Target, a DUF4157 domain-containing protein from an Acidobacteriota bacterium: MLPQTEFAIRVAGARVRHGFPWWLRPFLFPGVIALTLGRVIYIAPDAADIDRHIRHELVHVRQMSRLGLLRFLWRYMREYLGNRRRGLDSATAYRRISLEEEAFAAEADESV

Starting design, a 77-residue minibinder: FLRFRPEDDEARRETMREYLRRRAEAFRTGEIPRLFVRLFLKPEEEDDDDDEDRRREVAVVILMIYLMQLEMFNMAQ

Computed backbone of the complex, before any changes:
């Protein structure tokens, strides 16, 4: 992990955990590589390019701090379903969630 | 917020279908609902009100995450 990533984690008040806790695993589908809950970012133990994933997820940490976790999830799901109703495919519907658009923009901006 | 490994091949899709088949069976037999209740909704315990409120919030969050995964996977089929 790059030193600048470690610094960004501390500034955000976030914590990164490698691996998923046992109580969470039964409820995650195979292939999940990252999940953010509040200030905790869970990364799969075998994930590559973790600095990029953490950069993306730190946006969600800030969003969850502003909105609260339940309001974040409600908005997230509502927008996804709305996008699907407008005929967007699954991948596009995901990318067009406003909360994800902000995170992908930060991910693309490597200065962050 | 919930990121998946890139789609790569048919073998991984078959593994996912098998996983979901087993998971659906566990829901139908009650295994997963009982696990969820035990971990997140157990009513009798050491009666700490803050712990109870925290457990309920976690339970709702876990349920929402699971439903989100179902929607994203079912629509991708």
């Amino acid at each position: 992990m790059l030193p600048q990533t470690e610094f960004a984690i501390r500034v955000a008040g976030a914590r990164v955990r490698h691996g998923f806790p046992w109580w969470l695993r039964p409820f995650l589908f195979p292939g999940v590589i990252a999940l953010t809950l509040g200030r905790v970012i869970y990364i799969a133990p075998d994930a590559a390019d973790i600095d990029r994933h953490i950069r993306h997820e730190l946006v969600h940490v800030r969003q969850m701090s502003r909105l609260g976790l339940l309001r974040f999830l409600w908005r997230y799901m509502r927008e996804y379903l709305g996008n699907r109703r407008r005929g967007l495919d699954s991948a596009t519907a995901y990318r067009r969630i406003s909360l994800e658009e902000e995170a992908f923009a930060a991910e693309a901006d490597e200065s962050v | 917020f919930l990121r998946f490994r890139p789609e790569d091949d048919e073998a991984r899709r078959e593994t996912m279908r098998e996983y979901l088949r087993r998971r659906a069976e566990a829901f139908r037999t009650g295994e997963i609902p009982r696990l969820f209740v035990r971990l997140f909704l157990k009513p009798e315990e050491e009666d700490d009100d803050d712990d109870e409120d925290r457990r309920r919030e976690v339970a709702v969050v876990i349920l929402m995450i699971y439903l989100m995964q179902l929607e994203m996977f079912n629509m991708a089929q």

The binder's N-terminal residues pair with the target strand from Ile33 to Thr36, placing the first side chain among target His60, Met64, Phe72, Leu73 and Tyr76. The binder's three helices gather around a largely hydrophobic target stretch from Trp22 to Pro30, and the third also lies along the target's helical surface from Leu69 to Leu81. All structures and outcomes here are model predictions, so experiments might show something different. Each mutant is compared with its parent, the best design so far.

Does the F1M, V61A mutant gain or lose predicted affinity compared with the starting design?

Prediction: It gains affinity and becomes the parent. Binder Met1 occupies much the same pocket as phenylalanine and adds a backbone hydrogen bond to target Tyr76, while binder Leu2 adds one to target Tyr94. In the third helix, Ala61 keeps target Leu69 but releases Leu73. A flexible methionine may seat the terminus better, though neither replacement is tested alone.

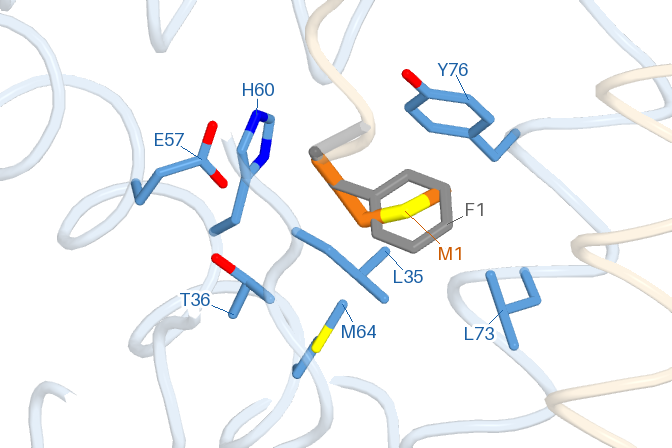
F1M near target Thr36, His60 and Tyr76, with the old side chain gray, the new one orange and target residues blue. Dashes in these pictures mark polar contacts in a single prediction; some don't hold up in repeat predictions, and the text doesn't count them.

Were the binder to carry D47E and M68F, how would it fare?

Prediction: Likely on par with the parent, which stays. Binder loop position 47 makes no lasting target contact with either acid. In the third helix, Phe68 meets target Tyr76, Met77 and Tyr80 just as methionine does.

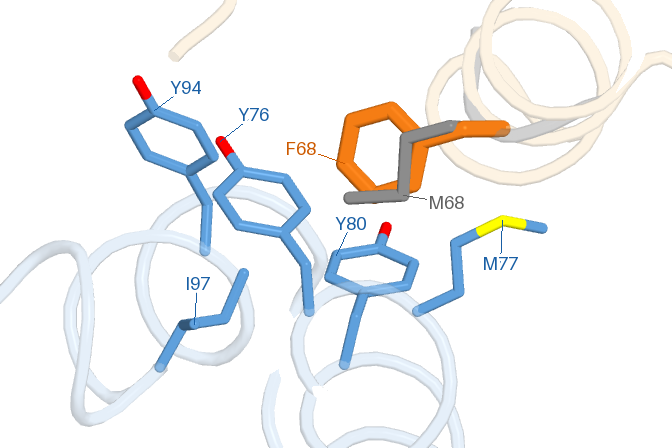
M68F beside target Tyr76, Met77 and Tyr80.

Is the R3K, L70Y mutant predicted to bind more strongly?

Prediction: No, it appears to bind more weakly. Binder Lys3 preserves the strand pairing and the hydrogen bond to target His53, but lacks arginine's salt bridge to Glu107 and its packing against Ile33. Binder position 70 touches target Phe29 either way. Lysine's shorter reach is a plausible cause, although the tyrosine may contribute.

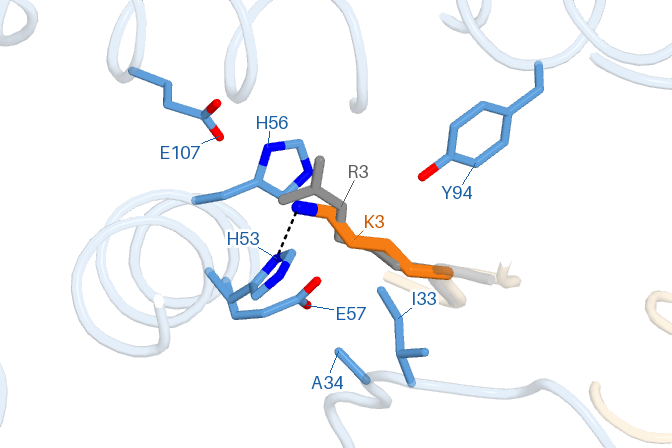
R3K among target Ile33, His53, His56 and Glu107.

Do Y19W and V58I impair modelled binding?

Prediction: No, binding is left about the same, and the parent stays. In the binder's first helix, Trp19 lies against target Leu28, Phe29 and Pro30, but gives up tyrosine's hydrogen bond to the Leu28 backbone. Binder Ile58 only grazes target Leu69. The gains and losses may cancel.

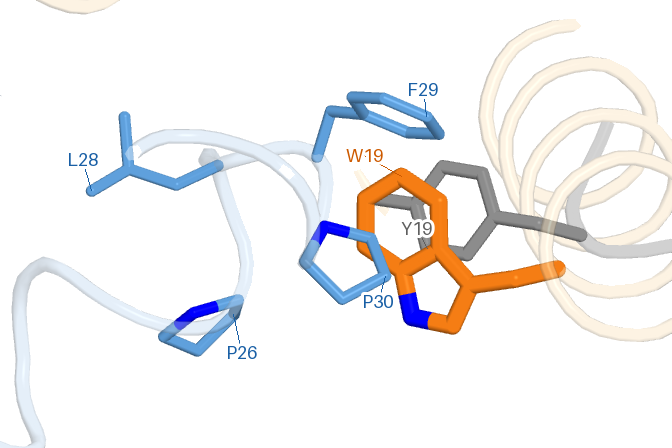
Y19W beside target Leu28, Phe29 and Pro30.

How does the V58W, M72W mutant fare against the target?

Prediction: It fares worse than the parent. Binder Trp58 reaches target Trp23 and Leu37, where valine has no stable contact. Binder Trp72 rests on target Ser90 and Tyr94, but positions 72 and 68 both lose target Tyr80. Added bulk in the third helix may disturb more useful packing than it supplies.

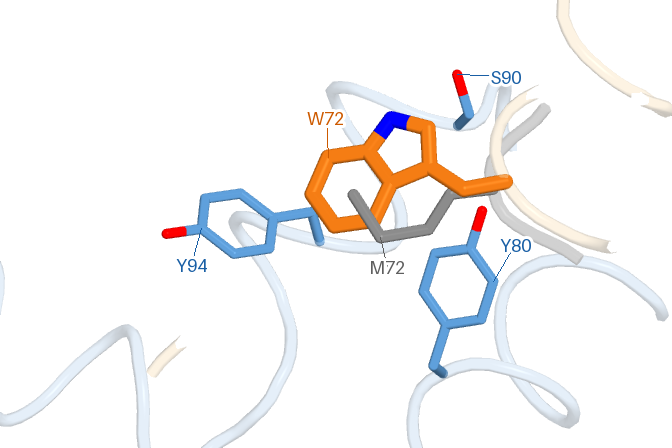
M72W near target Tyr80, Ser90 and Tyr94.

If we make F36Q, do we lose predicted affinity?

Prediction: Yes, affinity falls sharply. Phe36, in the binder's second helix, packs against target Phe27, whereas glutamine touches Pro26 instead. Binder Arg3, Phe4 and Leu35 also lose contacts. This lone replacement suggests that a polar amide is a poor substitute for the meeting of two aromatic rings.

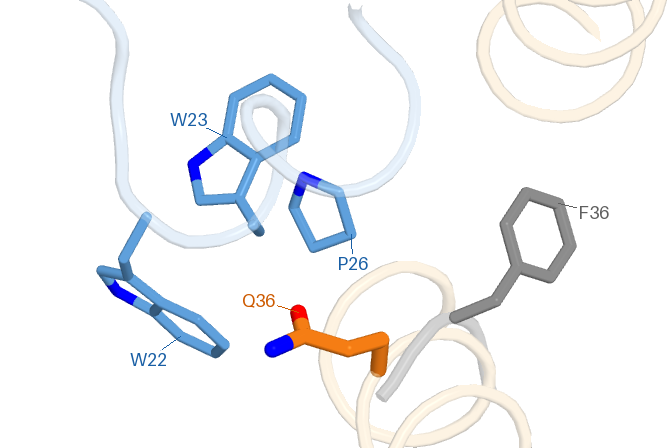
F36Q near target Trp22, Trp23 and Pro26, with the old binder laid onto the new pose.

Does the R3Y, I65F mutant gain or lose computed affinity?

Prediction: It loses a great deal. In the parent, binder Arg3 bridges to target Glu107, and Ile65 in the third helix touches target Leu37. The mutant cannot be placed reliably, so its contacts are unknown. Lost charge or crowding could be responsible.

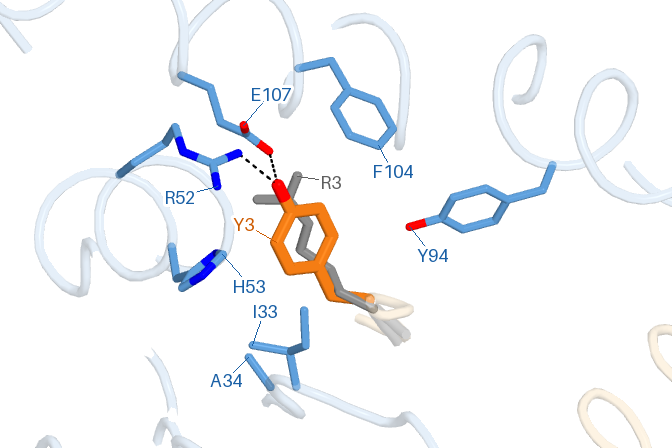
R3Y with target Arg52, His53 and Glu107.

With F4Y and L39I, how would the binder compare with the parent?

Prediction: Likely about level, so neither is kept. On the binder's strand, Tyr4 retains target Phe29, Gly31 and Val32 and adds Pro30. In its second helix, Ile39 touches target Trp22 and Trp23 as leucine does. Both replacements preserve the side chain's character, which probably explains the tolerance.

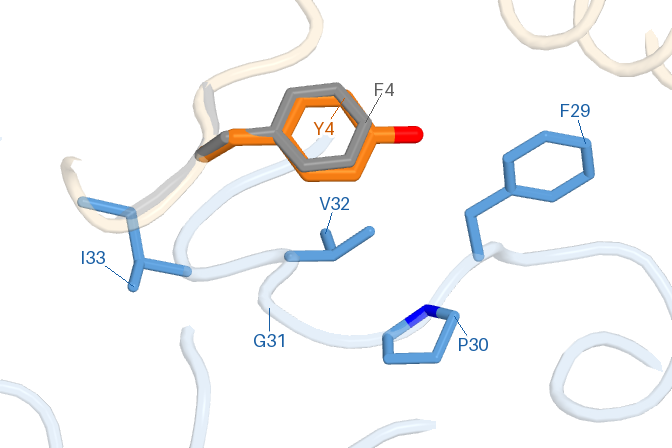
F4Y against target Phe29, Pro30, Gly31 and Val32.

Is the Y19W, M68F mutant expected to bind more strongly?

Prediction: Yes, it appears to, and it becomes the parent. Binder Trp19 now both packs against target Leu28 and hydrogen-bonds to its backbone, while binder Phe68 covers target Tyr76, Met77 and Tyr80. Broad rings plausibly suit these hydrophobic surfaces. Yet each replacement brings no gain in its earlier pairing, so neither can take the credit alone.

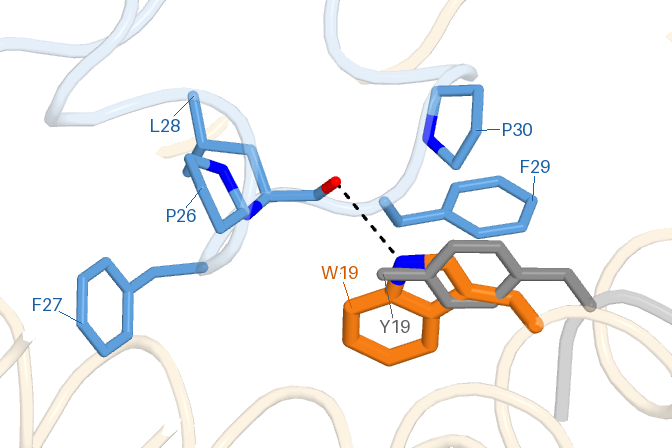
Y19W alongside target Phe27, Leu28, Phe29 and Pro30.

Do F68I and E71Y impair predicted binding?

Prediction: Yes, binding is impaired. Binder Ile68 holds target Tyr76 and Met77 but no longer reaches Tyr80. Binder Tyr71 keeps glutamate's contact with target Leu81 and adds Met77. As with V58W and M72W, the setback accompanies lost packing on target Tyr80, suggesting that this ring is worth covering.

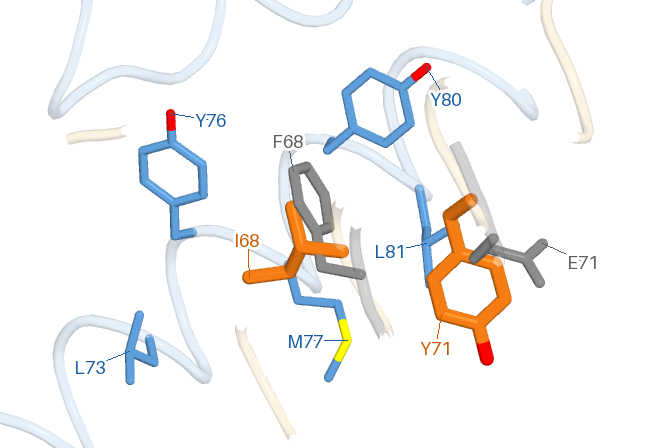
F68I and E71Y facing target Tyr76, Met77, Tyr80 and Leu81.

How does the F4A, I32L mutant fare?

Prediction: It fares worse. Binder Phe4 rests on target Phe29 and Val32, while alanine merely brushes Gly31 through Ile33. In the second helix, Leu32 meets target Phe27 more fully than isoleucine does, apparently without making up for the missing ring.

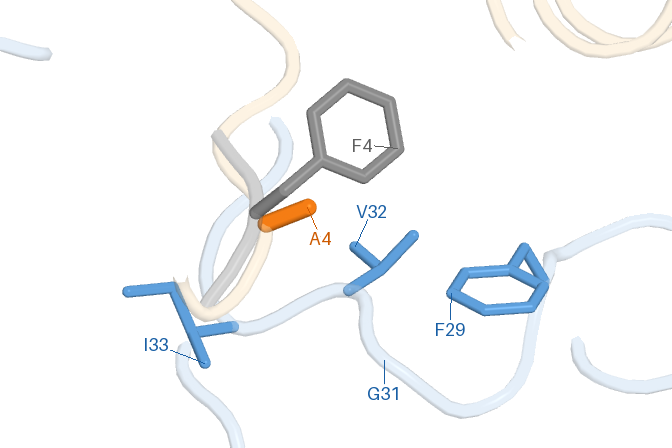
F4A beside target Phe29, Gly31, Val32 and Ile33.

If we make F4E and R5T, does modelled affinity drop?

Prediction: Yes, steeply. Binder Glu4 brings a charge to the nonpolar patch at target Phe29 and Val32 and hardly engages it. Binder Thr5 keeps the backbone hydrogen bond to target Gly31 but loses arginine's salt bridge to Asp46 and its packing against Gly31 and Ile33. Both replacements may contribute.

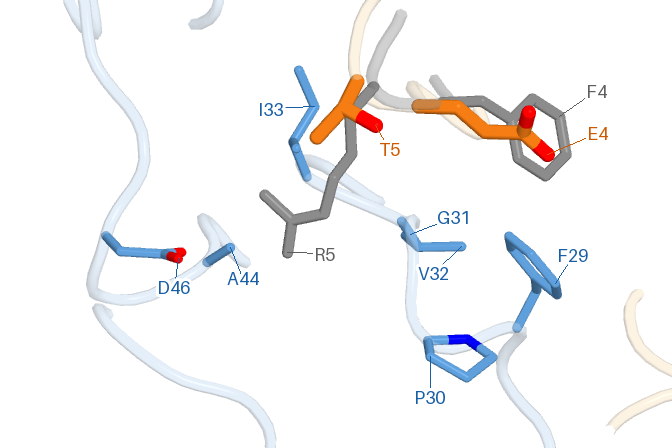
F4E and R5T near target Phe29, Val32, Ile33 and Asp46.

Does the L35Q mutant gain or lose predicted affinity?

Prediction: It gains affinity and becomes the parent. In the binder's second helix, Gln35 touches target Pro26 and Phe27 as leucine does. Binder Phe36 picks up target Phe27, while binder Trp19 loses its hydrogen bond to target Leu28. The helix may settle more favorably, but the contacts do not clearly explain the gain.

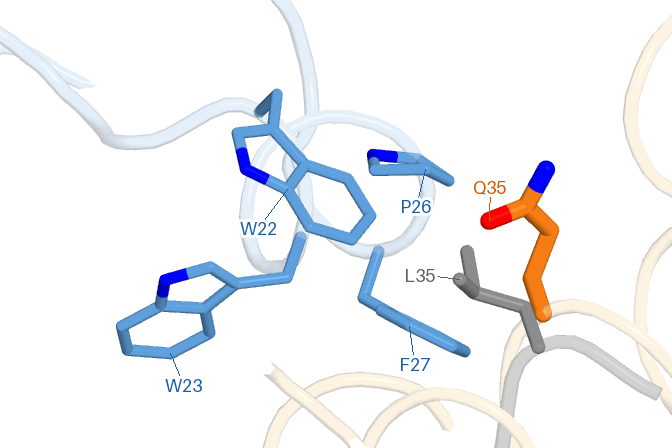
L35Q near target Trp22, Trp23, Pro26 and Phe27.

Were the binder to carry L39Y and F73Q, how would it fare?

Prediction: Likely far worse than the parent. Binder Leu39 spans target Trp23 and Phe27; tyrosine hydrogen-bonds to Trp23 and reaches Trp22 but leaves Phe27. In the third helix, Gln73 loses phenylalanine's contact with target Phe29. The new hydrogen bond seems a poor trade for packing on those two rings.

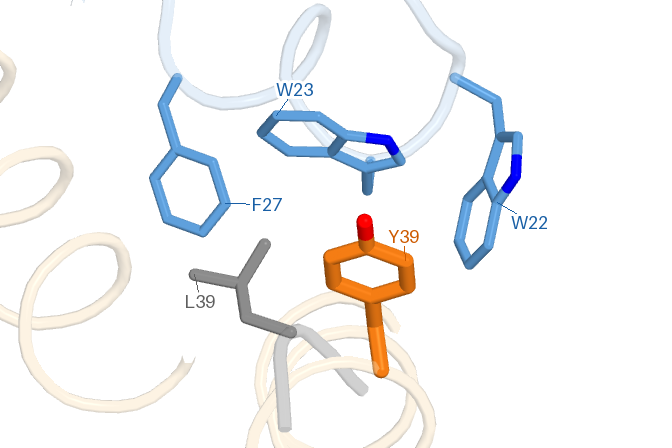
L39Y among target Trp22, Trp23 and Phe27.

Is the T15R, L39A mutant predicted to bind more strongly?

Prediction: No, it appears to bind much more weakly. In the binder's first helix, Arg15 touches target Phe29 as threonine does. Binder Ala39 contacts target Trp22 and Trp23 but loses Phe27, as does binder Gln35. The same losses accompany L39Y, pointing to a need for a medium-sized side chain, though neither mutant isolates position 39.

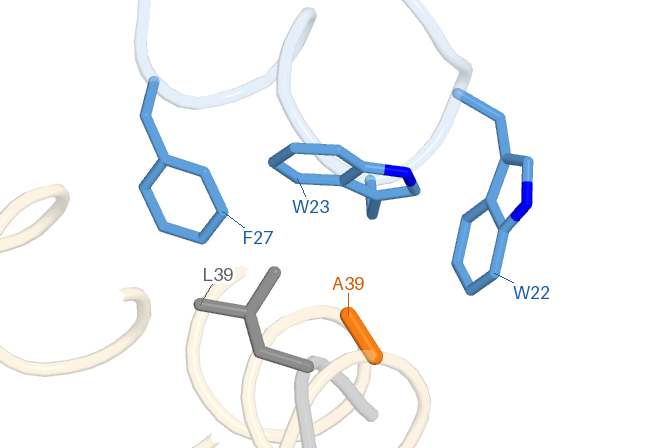
L39A among target Trp22, Trp23 and Phe27.

Do E14R and D47E impair computed binding?

Prediction: No, binding is left intact, and the parent stays. Binder position 14, in the first helix, has no persistent target partner with either charge. In the loop, Glu47 gives up only aspartate's glancing contact with target Arg15. Both positions seem too peripheral to matter much.

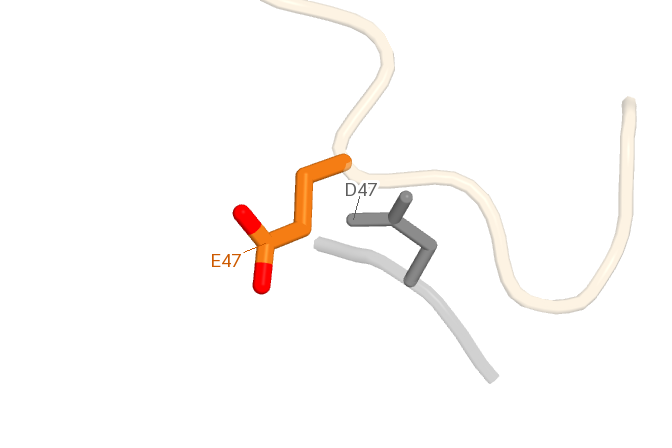
D47E, with the old binder laid onto the new pose and no target residue near enough to draw.

How does the D47E, Q69I mutant compare with the parent?

Prediction: It fares far worse. Gln69, in the parent's third helix, hydrogen-bonds to the backbone of target Phe27 and Phe29, which an isoleucine side chain cannot do. The mutant has no trustworthy bound structure to inspect, but D47E is tolerated in other mutants, making Q69I the likelier cause.

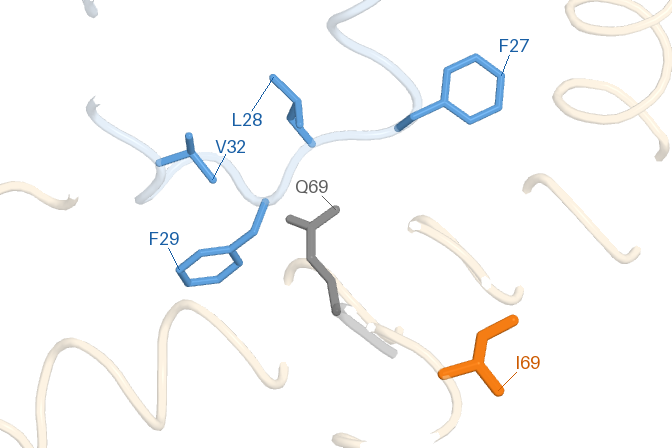
Q69I near target Phe27, Leu28 and Phe29, with the mutant laid onto the earlier design's pose.

If we make D47E and M75A, do we lose expected affinity?

Prediction: No, it is about unchanged, and the parent stays. Near the end of the binder's third helix, Ala75 still touches target Arg84 but loses the backbone hydrogen bond to it and the contact with Leu81. Binder Met72 gains target Ser90 and Tyr94, perhaps compensating. Binder Glu47 again finds no steady partner.

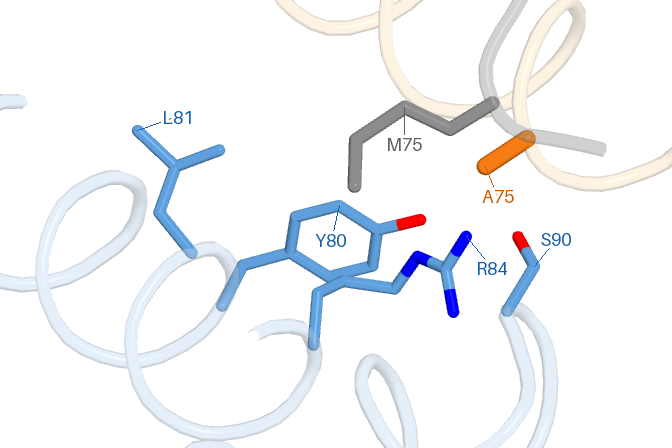
M75A near target Tyr80, Leu81, Arg84 and Ser90.

Does the M1T, F4N mutant gain or lose modelled affinity?

Prediction: It loses affinity. Binder Thr1 keeps the terminal backbone hydrogen bonds to target His60, Tyr76 and Glu100, but no longer packs against His60, Met64, Phe72 or Leu73. Binder Asn4 touches target Gly31 in place of Phe29 and Val32. These smaller, polar side chains probably leave both hydrophobic sites underfilled.

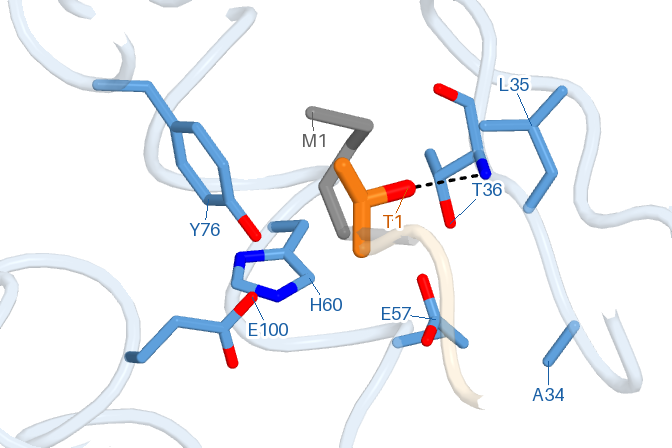
M1T among target Leu35, Thr36, His60, Tyr76 and Glu100.

The best design overall carries F1M, Y19W, L35Q, V61A and M68F. It is predicted to bind far better than the starting design, and its interface is modelled with confidence.

Final sequence: MLRFRPEDDEARRETMREWLRRRAEAFRTGEIPRQFVRLFLKPEEEDDDDDEDRRREVAVAILMIYLFQLEMFNMAQ

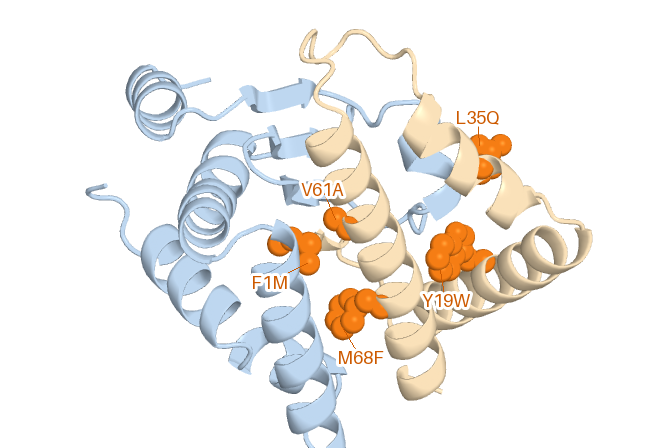
The whole final complex, with the target pale blue, the binder pale orange and side chains that differ from the start as orange spheres.

Against this target, the predictions favor a binder whose N-terminus pairs with the target strand and fills the neighboring pocket with a long hydrophobic side chain such as Met1. They favor arginines at binder positions 3 and 5, reaching target Glu107 and Asp46, with an aromatic ring at position 4 against target Phe29 and Val32.

Around target Phe27 and Phe29, the favored binder has Phe36, a medium aliphatic residue at 39, rings at 19 and 73, glutamine at 35, and Gln69 to bond with the target backbone. Along the target's helical surface, it has a small Ala61 and side chains at 68 and 72 that reach target Tyr80. Only positions 35 and 36 are tested alone, so the other preferences are inferred from paired replacements.

The predictions discourage small or polar residues at binder positions 1 and 4, glutamine in place of Phe36, much larger or smaller residues at 39, and removal of the salt bridges or Gln69's hydrogen bonds. Binder positions 14, 47 and 75 appear more forgiving.